# Substitutions in a nanobody against a molybdopterin synthase sulfur carrier subunit

Target, the molybdopterin synthase sulfur carrier subunit from Planctomycetota: MPSTLLFFARARDLAGTDRARLEGPPPATVGELRRVLLDRYPALAPIAPHLLIAVNQAYAQDPDSIPDGAEIAVFPPVSGG

Starting binder, a 117-residue nanobody: QVQLVESGGGLVQSGDSLRLSCTASGRISTLFLVGWYRQAPGKRRELVADIIRDGILRYADSVKGRFTISRDNTKDTVYLQMNSLKPEDTAVYYCNAVNLKEKSEYWGKGTQVTVSS

The target site combines a hydrophobic strand surface (Leu6, Phe8, Leu52, Ala54, Ala73, Phe75), charged residues including Arg12 and Glu71, a loop spanning Gln57 to Tyr59, and the tail from Pro76 onward. The binder meets it with all three CDR loops and part of its framework. Numbering is sequential along each chain and follows no antibody scheme.

All structures and outcomes here come from computation, not experiment. Each variant is built on and compared with the reference, the best design so far.

## 1. p.Leu100Val

What would you anticipate from p.Leu100Val in the binder?

A large decline in predicted binding. In CDR3, Leu100 rests against target Phe8, Gln57, Ala73 and Phe75. The variant cannot be placed reliably, but valine is shorter and branches near the backbone, so it may fail to span this patch.

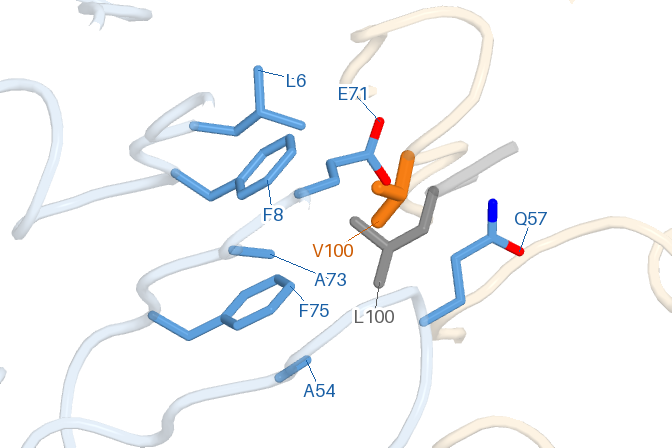
The p.Leu100Val substitution, old side chain gray and new orange, with target residues including Phe8, Ala73 and Phe75 in blue. The close-ups each come from a single predicted structure, whose polar contacts are dashed; the text follows the consensus of the predictions, so the two can differ.

## 2. p.Lys103Thr

Does p.Lys103Thr improve binding over the reference?

No, predicted binding declines. Lys103 in CDR3 lies against target Leu6 and forms a salt bridge with Glu71. Short, neutral threonine probably loses that pairing, although the variant's pose is uncertain.

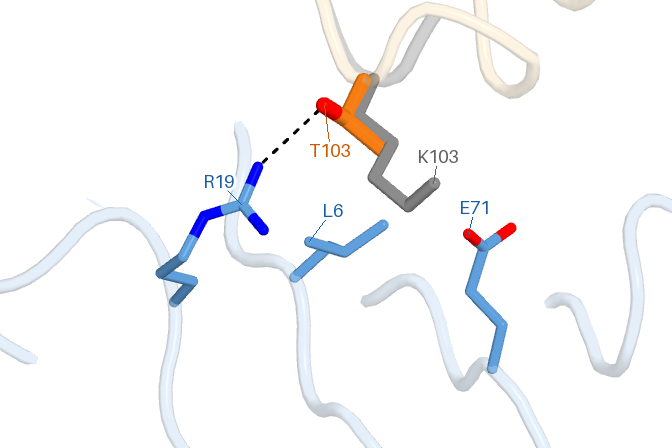
The p.Lys103Thr substitution beside target Leu6, Arg19 and Glu71.

## 3. p.Arg58Phe

What happens to affinity when p.Arg58Phe is introduced?

Predicted affinity falls sharply. Arg58 in CDR2 contacts target Leu52 and Val78 and hydrogen-bonds to the Pro76 backbone. A phenyl ring cannot donate that bond, which may explain why no dependable complex emerges.

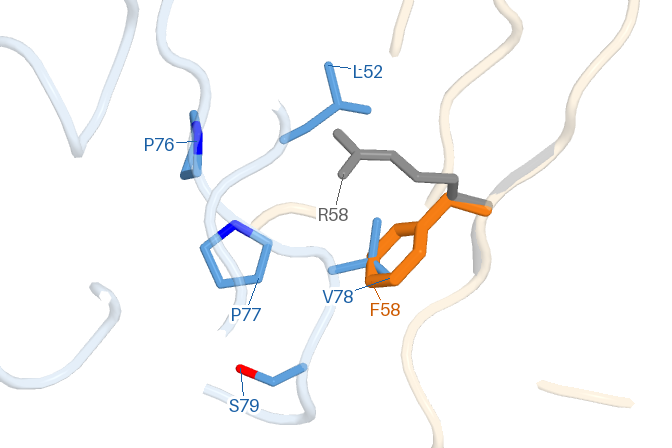
The p.Arg58Phe variant laid onto the reference pose, with target Leu52, Pro76 and Val78.

## 4. p.Phe32Trp + p.Leu33Phe + p.Leu100Phe

Does p.Phe32Trp + p.Leu33Phe + p.Leu100Phe make a better binder than the reference?

No, it is predicted to be far poorer. Binder Phe32 and Leu33 in CDR1, along with Leu100, all touch target Phe75. Enlarging them together may crowd that ring, but the new arrangement is unresolved and no single substitution can be blamed.

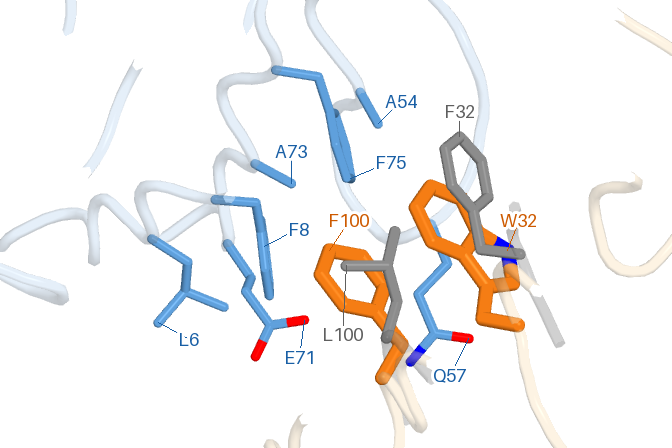
The p.Leu100Phe and p.Phe32Trp substitutions near target Phe8, Gln57 and Phe75.

## 5. p.Asp50Val + p.Tyr59Trp + p.Val98Leu

What outcome would you expect from p.Asp50Val + p.Tyr59Trp + p.Val98Leu?

A steep decline in computed binding. Binder Asp50 and Tyr59 in CDR2 only graze target Val78, while Val98 in CDR3 sits against target Phe8 and Phe75. Leucine might overfill that space, or the CDR2 changes might disturb the binder's own structure. The variant lacks a trustworthy pose, and the causes cannot be separated.

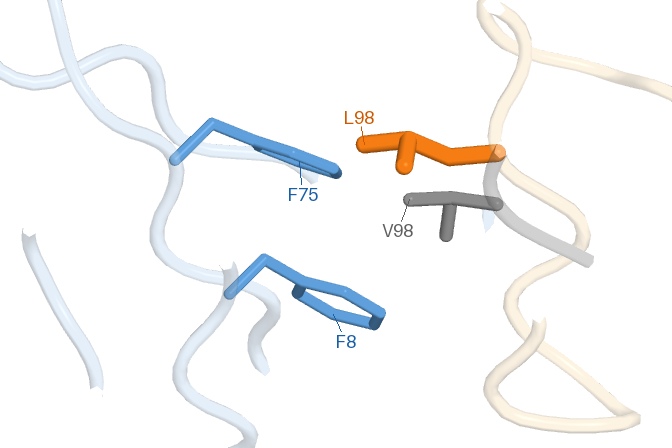
The p.Val98Leu substitution with target Phe8 and Phe75.

## 6. p.Lys103Leu

Compared with the reference, does p.Lys103Leu improve binding?

No, modelled binding declines greatly, and the binder finds no clear placement. Leucine could suit target Leu6 but cannot replace lysine's salt bridge to Glu71. Together with the threonine result, this suggests that positive charge matters here.

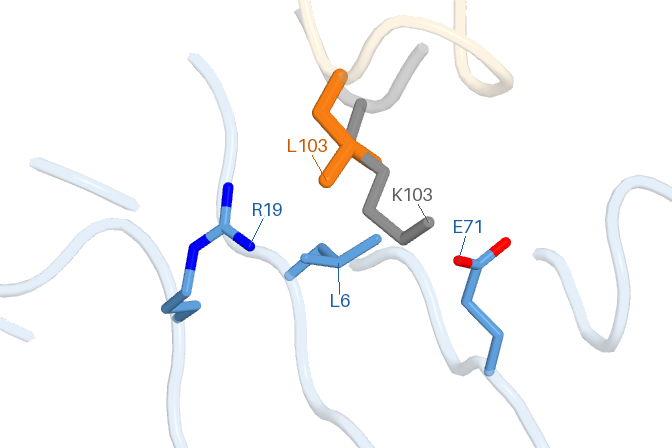
The p.Lys103Leu substitution near target Leu6, Arg19 and Glu71.

## 7. p.Arg58Asn

How does affinity respond to p.Arg58Asn?

Predicted affinity drops steeply. Asparagine can donate hydrogen bonds, but it is probably too short to reach the target's Pro76 backbone while covering Leu52 and Val78 as arginine does. Its own contacts remain uncertain.

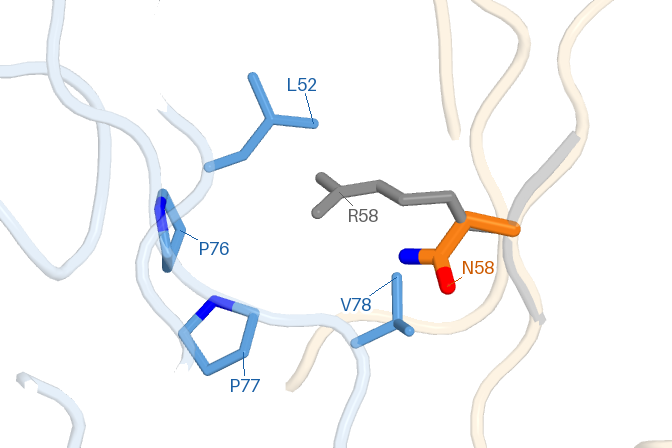
The p.Arg58Asn variant overlaid on the reference pose, with target Leu52, Pro76 and Val78.

## 8. p.Glu105Val

Is the p.Glu105Val variant a better binder than the reference?

No, it is computed to be much poorer. Glu105 in CDR3 touches target Phe8, hydrogen-bonds to the Ala9 backbone and pairs with Arg12. Valine's side chain can make neither polar interaction, a plausible reason why the complex becomes ill defined.

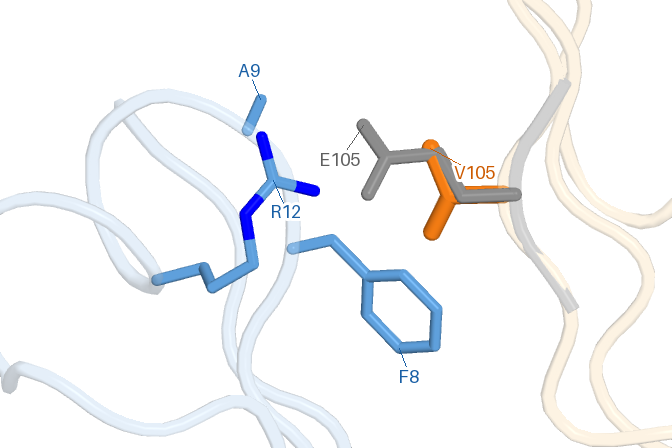
The p.Glu105Val variant laid onto the reference pose, with target Phe8, Ala9 and Arg12.

## 9. p.Leu100His

If you tried p.Leu100His, what would you anticipate?

A large loss of predicted binding. Histidine's flat, polar ring probably matches target Phe8, Ala73 and Phe75 less well than leucine does, though there is no reliable geometry to confirm this.

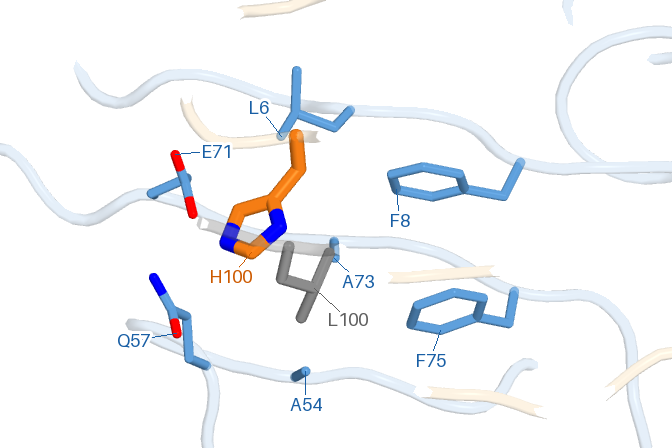
The p.Leu100His substitution among target Phe8, Gln57, Ala73 and Phe75.

## 10. p.Lys103Arg

Does p.Lys103Arg improve binding relative to the reference?

Yes, predicted binding improves, and this variant becomes the reference. Arginine keeps the contact with target Leu6 and the salt bridge to Glu71, despite lying near the target's positive Arg19. Elsewhere, binder Ala60 gains contact with target Ser79. Arginine's longer reach and broader charged group may give a more favorable salt bridge.

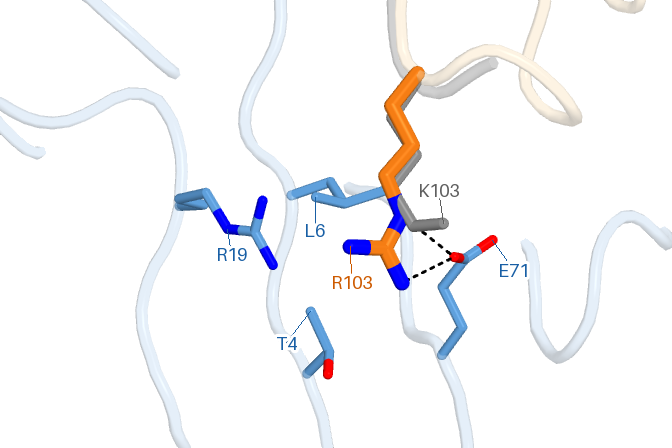
The p.Lys103Arg substitution with target Thr4, Leu6, Arg19 and Glu71.

## 11. p.Glu105Asp

What happens to affinity when p.Glu105Asp is added?

Predicted affinity rises, so Asp105 joins Arg103 in the reference. Aspartate still touches target Phe8 and pairs with Arg12, but the hydrogen bond to the Ala9 backbone disappears. Comparison with valine suggests that charge matters more than that bond. The contacts do not explain why the shorter acid does better.

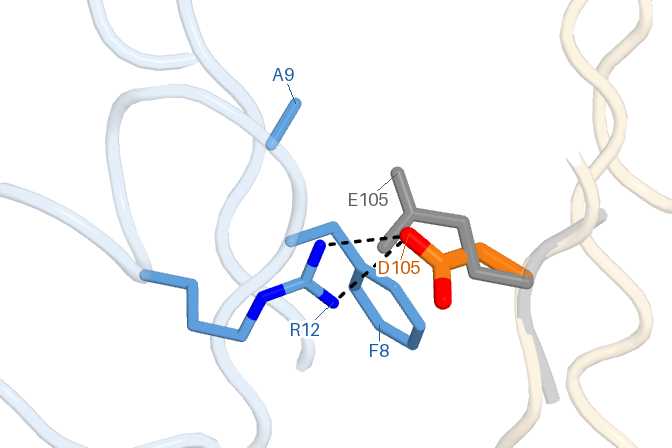
The p.Glu105Asp substitution beside target Phe8, Ala9 and Arg12.

## 12. p.Phe32Trp + p.Arg53Tyr + p.Ile56Thr

Does p.Phe32Trp + p.Arg53Tyr + p.Ile56Thr give a better binder than the reference?

Yes, it is predicted to bind better, and all three substitutions carry forward. In the reference, binder Phe32 meets target Leu52, Ala54, Gln57, Ala58 and Phe75. Trp32 exchanges the Ala58 contact for one with target Tyr59 and hydrogen-bonds to the Gln57 backbone.

In CDR2, Arg53 bonds to that same Gln57 backbone, whereas its replacement Tyr53 lies against target Ala58 and Tyr59 and bonds to the latter's backbone. Binder Thr56 keeps isoleucine's contact with target Tyr59, which binder Ile52 now also touches.

Fuller engagement of this target loop may explain the gain, but the credit belongs to the set. Trp32 also appears in variant 4, so its context probably matters.

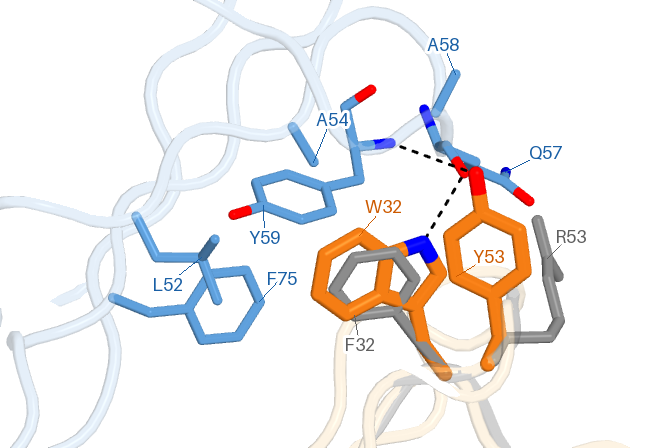
The p.Phe32Trp and p.Arg53Tyr substitutions with target Gln57, Ala58, Tyr59 and Phe75.

## 13. p.Arg103Tyr

What would you expect from p.Arg103Tyr?

A large decline in modelled binding, with no settled pose. Tyrosine offers bulk and a hydroxyl but cannot reproduce arginine's salt bridge to target Glu71. Like threonine and leucine, it probably suffers for being neutral.

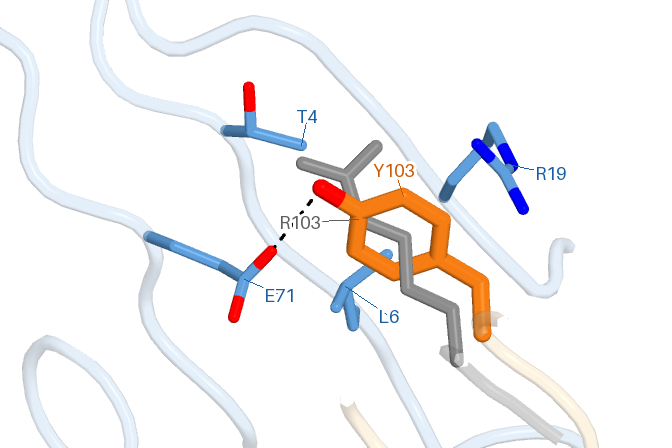
The p.Arg103Tyr substitution near target Leu6, Arg19 and Glu71.

## 14. p.Ile52Pro + p.Asp54Glu + p.Arg103Lys

Does p.Ile52Pro + p.Asp54Glu + p.Arg103Lys improve on the reference?

No, predicted binding declines greatly. Binder Ile52 contacts target Leu52 and Tyr59, while binder Asp54 merely brushes that tyrosine. Proline may distort CDR2, and lysine undoes an earlier gain at position 103 while keeping the charge. The new contacts are uncertain, as is each substitution's share of the loss.

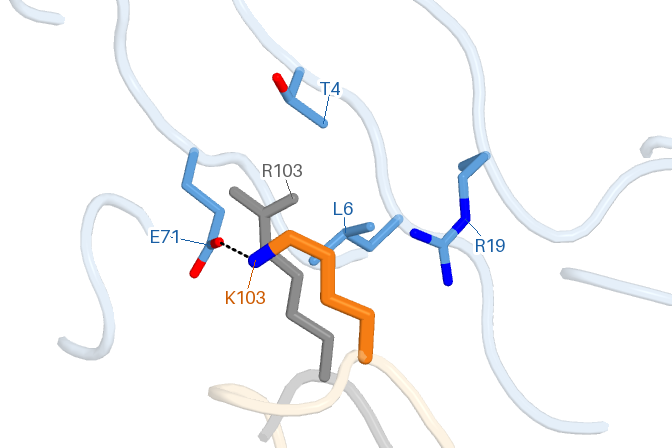
The p.Arg103Lys substitution beside target Leu6, Arg19 and Glu71.

## 15. p.Leu33Ser + p.Arg58Ser + p.Leu100Trp

How does affinity change with p.Leu33Ser + p.Arg58Ser + p.Leu100Trp?

Computed affinity falls sharply, and no convincing complex results. The small serines probably give up Leu33's contact with target Phe75 and Arg58's hold on the target tail, while tryptophan may be too large for Leu100's place. Any of these could contribute.

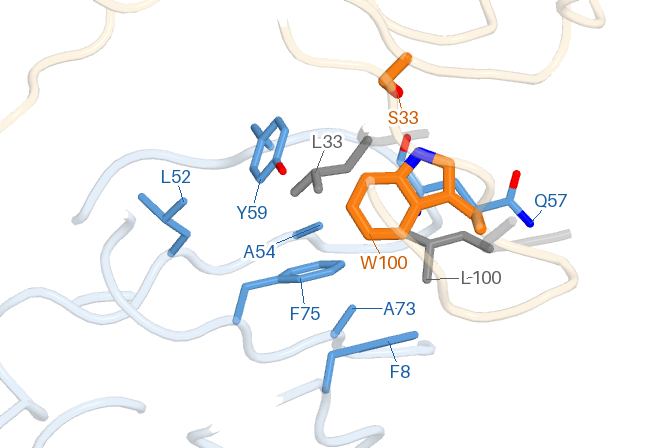
The p.Leu100Trp and p.Leu33Ser substitutions with target Phe8, Ala73 and Phe75.

## 16. p.Arg58Phe

Made on the current reference, does p.Arg58Phe yield a better binder?

No, it is again predicted to be far poorer, with an uncertain placement. The substitutions adopted since variant 3 apparently cannot make up for losing arginine's bond to the target's Pro76 backbone.

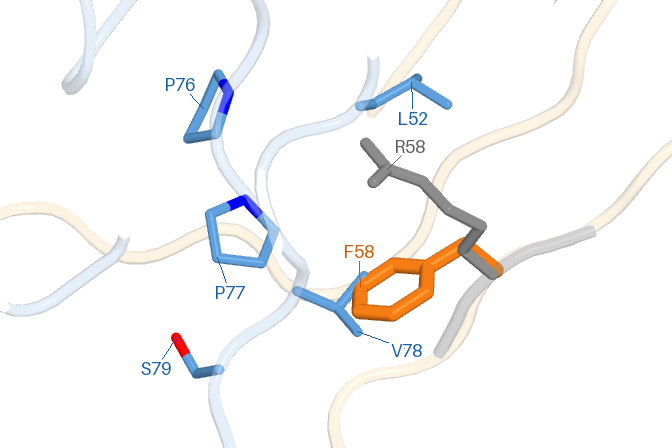
The p.Arg58Phe variant overlaid on the reference pose, with target Leu52 and Pro76 to Ser79.

## 17. p.Arg58Asn

What would you anticipate from p.Arg58Asn on the current reference?

A large decline in predicted binding, as in variant 7. The pose is again unreliable, but the repeat suggests that polarity without arginine's reach is insufficient near target Leu52, Pro76 and Val78.

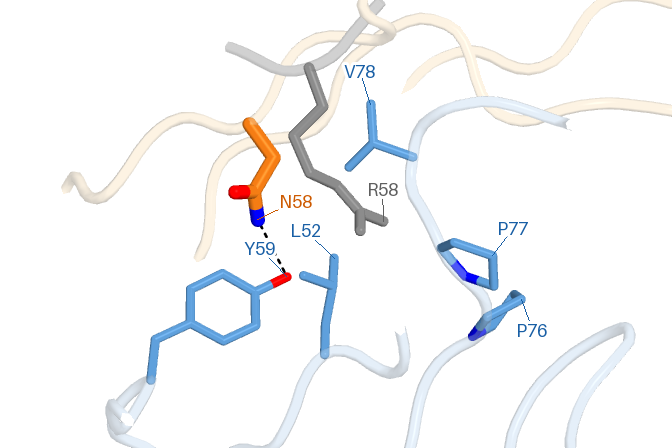
The p.Arg58Asn substitution with target Leu52, Tyr59, Pro76 and Val78.

## The resulting design and what the target favors

Variant 12 is the best overall, carrying p.Phe32Trp + p.Arg53Tyr + p.Ile56Thr + p.Lys103Arg + p.Glu105Asp. Its predicted binding is far better than that of the starting design, with moderate confidence in the modelled interface.

Final sequence: QVQLVESGGGLVQSGDSLRLSCTASGRISTLWLVGWYRQAPGKRRELVADIIYDGTLRYADSVKGRFTISRDNTKDTVYLQMNSLKPEDTAVYYCNAVNLKERSDYWGKGTQVTVSS

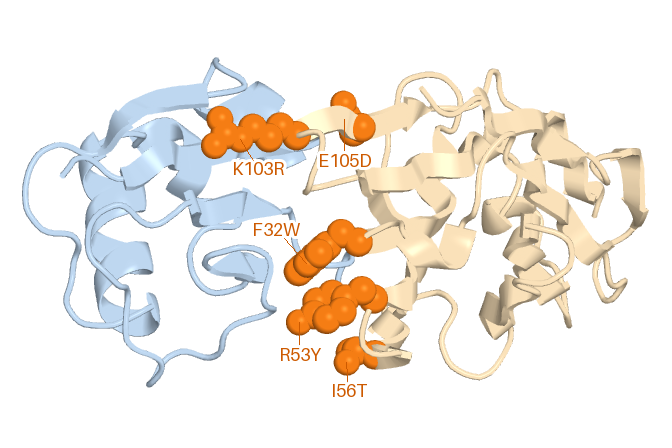
The whole final complex, target pale blue and binder pale orange, with side chains that differ from the start as orange spheres.

The predictions favor a hydrophobic center flanked by complementary charges. Binder Leu33, Val98 and Leu100 cover the target's Phe8 and Phe75 patch, with leucine preferred to valine or histidine at 100. Binder position 103 favors a positive side chain facing target Glu71, arginine over lysine. Position 105 favors an acid facing target Arg12, aspartate over glutamate.

At binder position 58, the predictions favor arginine's long hydrogen-bond donor reaching the target tail. Along the target's Gln57 to Tyr59 loop, they favor binder Trp32, Tyr53 and Thr56 as a set, beside Ile52, with both aromatic residues bonding to the target backbone.

They argue against neutral residues at 103 or 105 and against replacing Arg58 or Leu100. Enlarging several central side chains at once, or putting proline at 52, also looks unfavorable, though that evidence comes only from combined substitutions.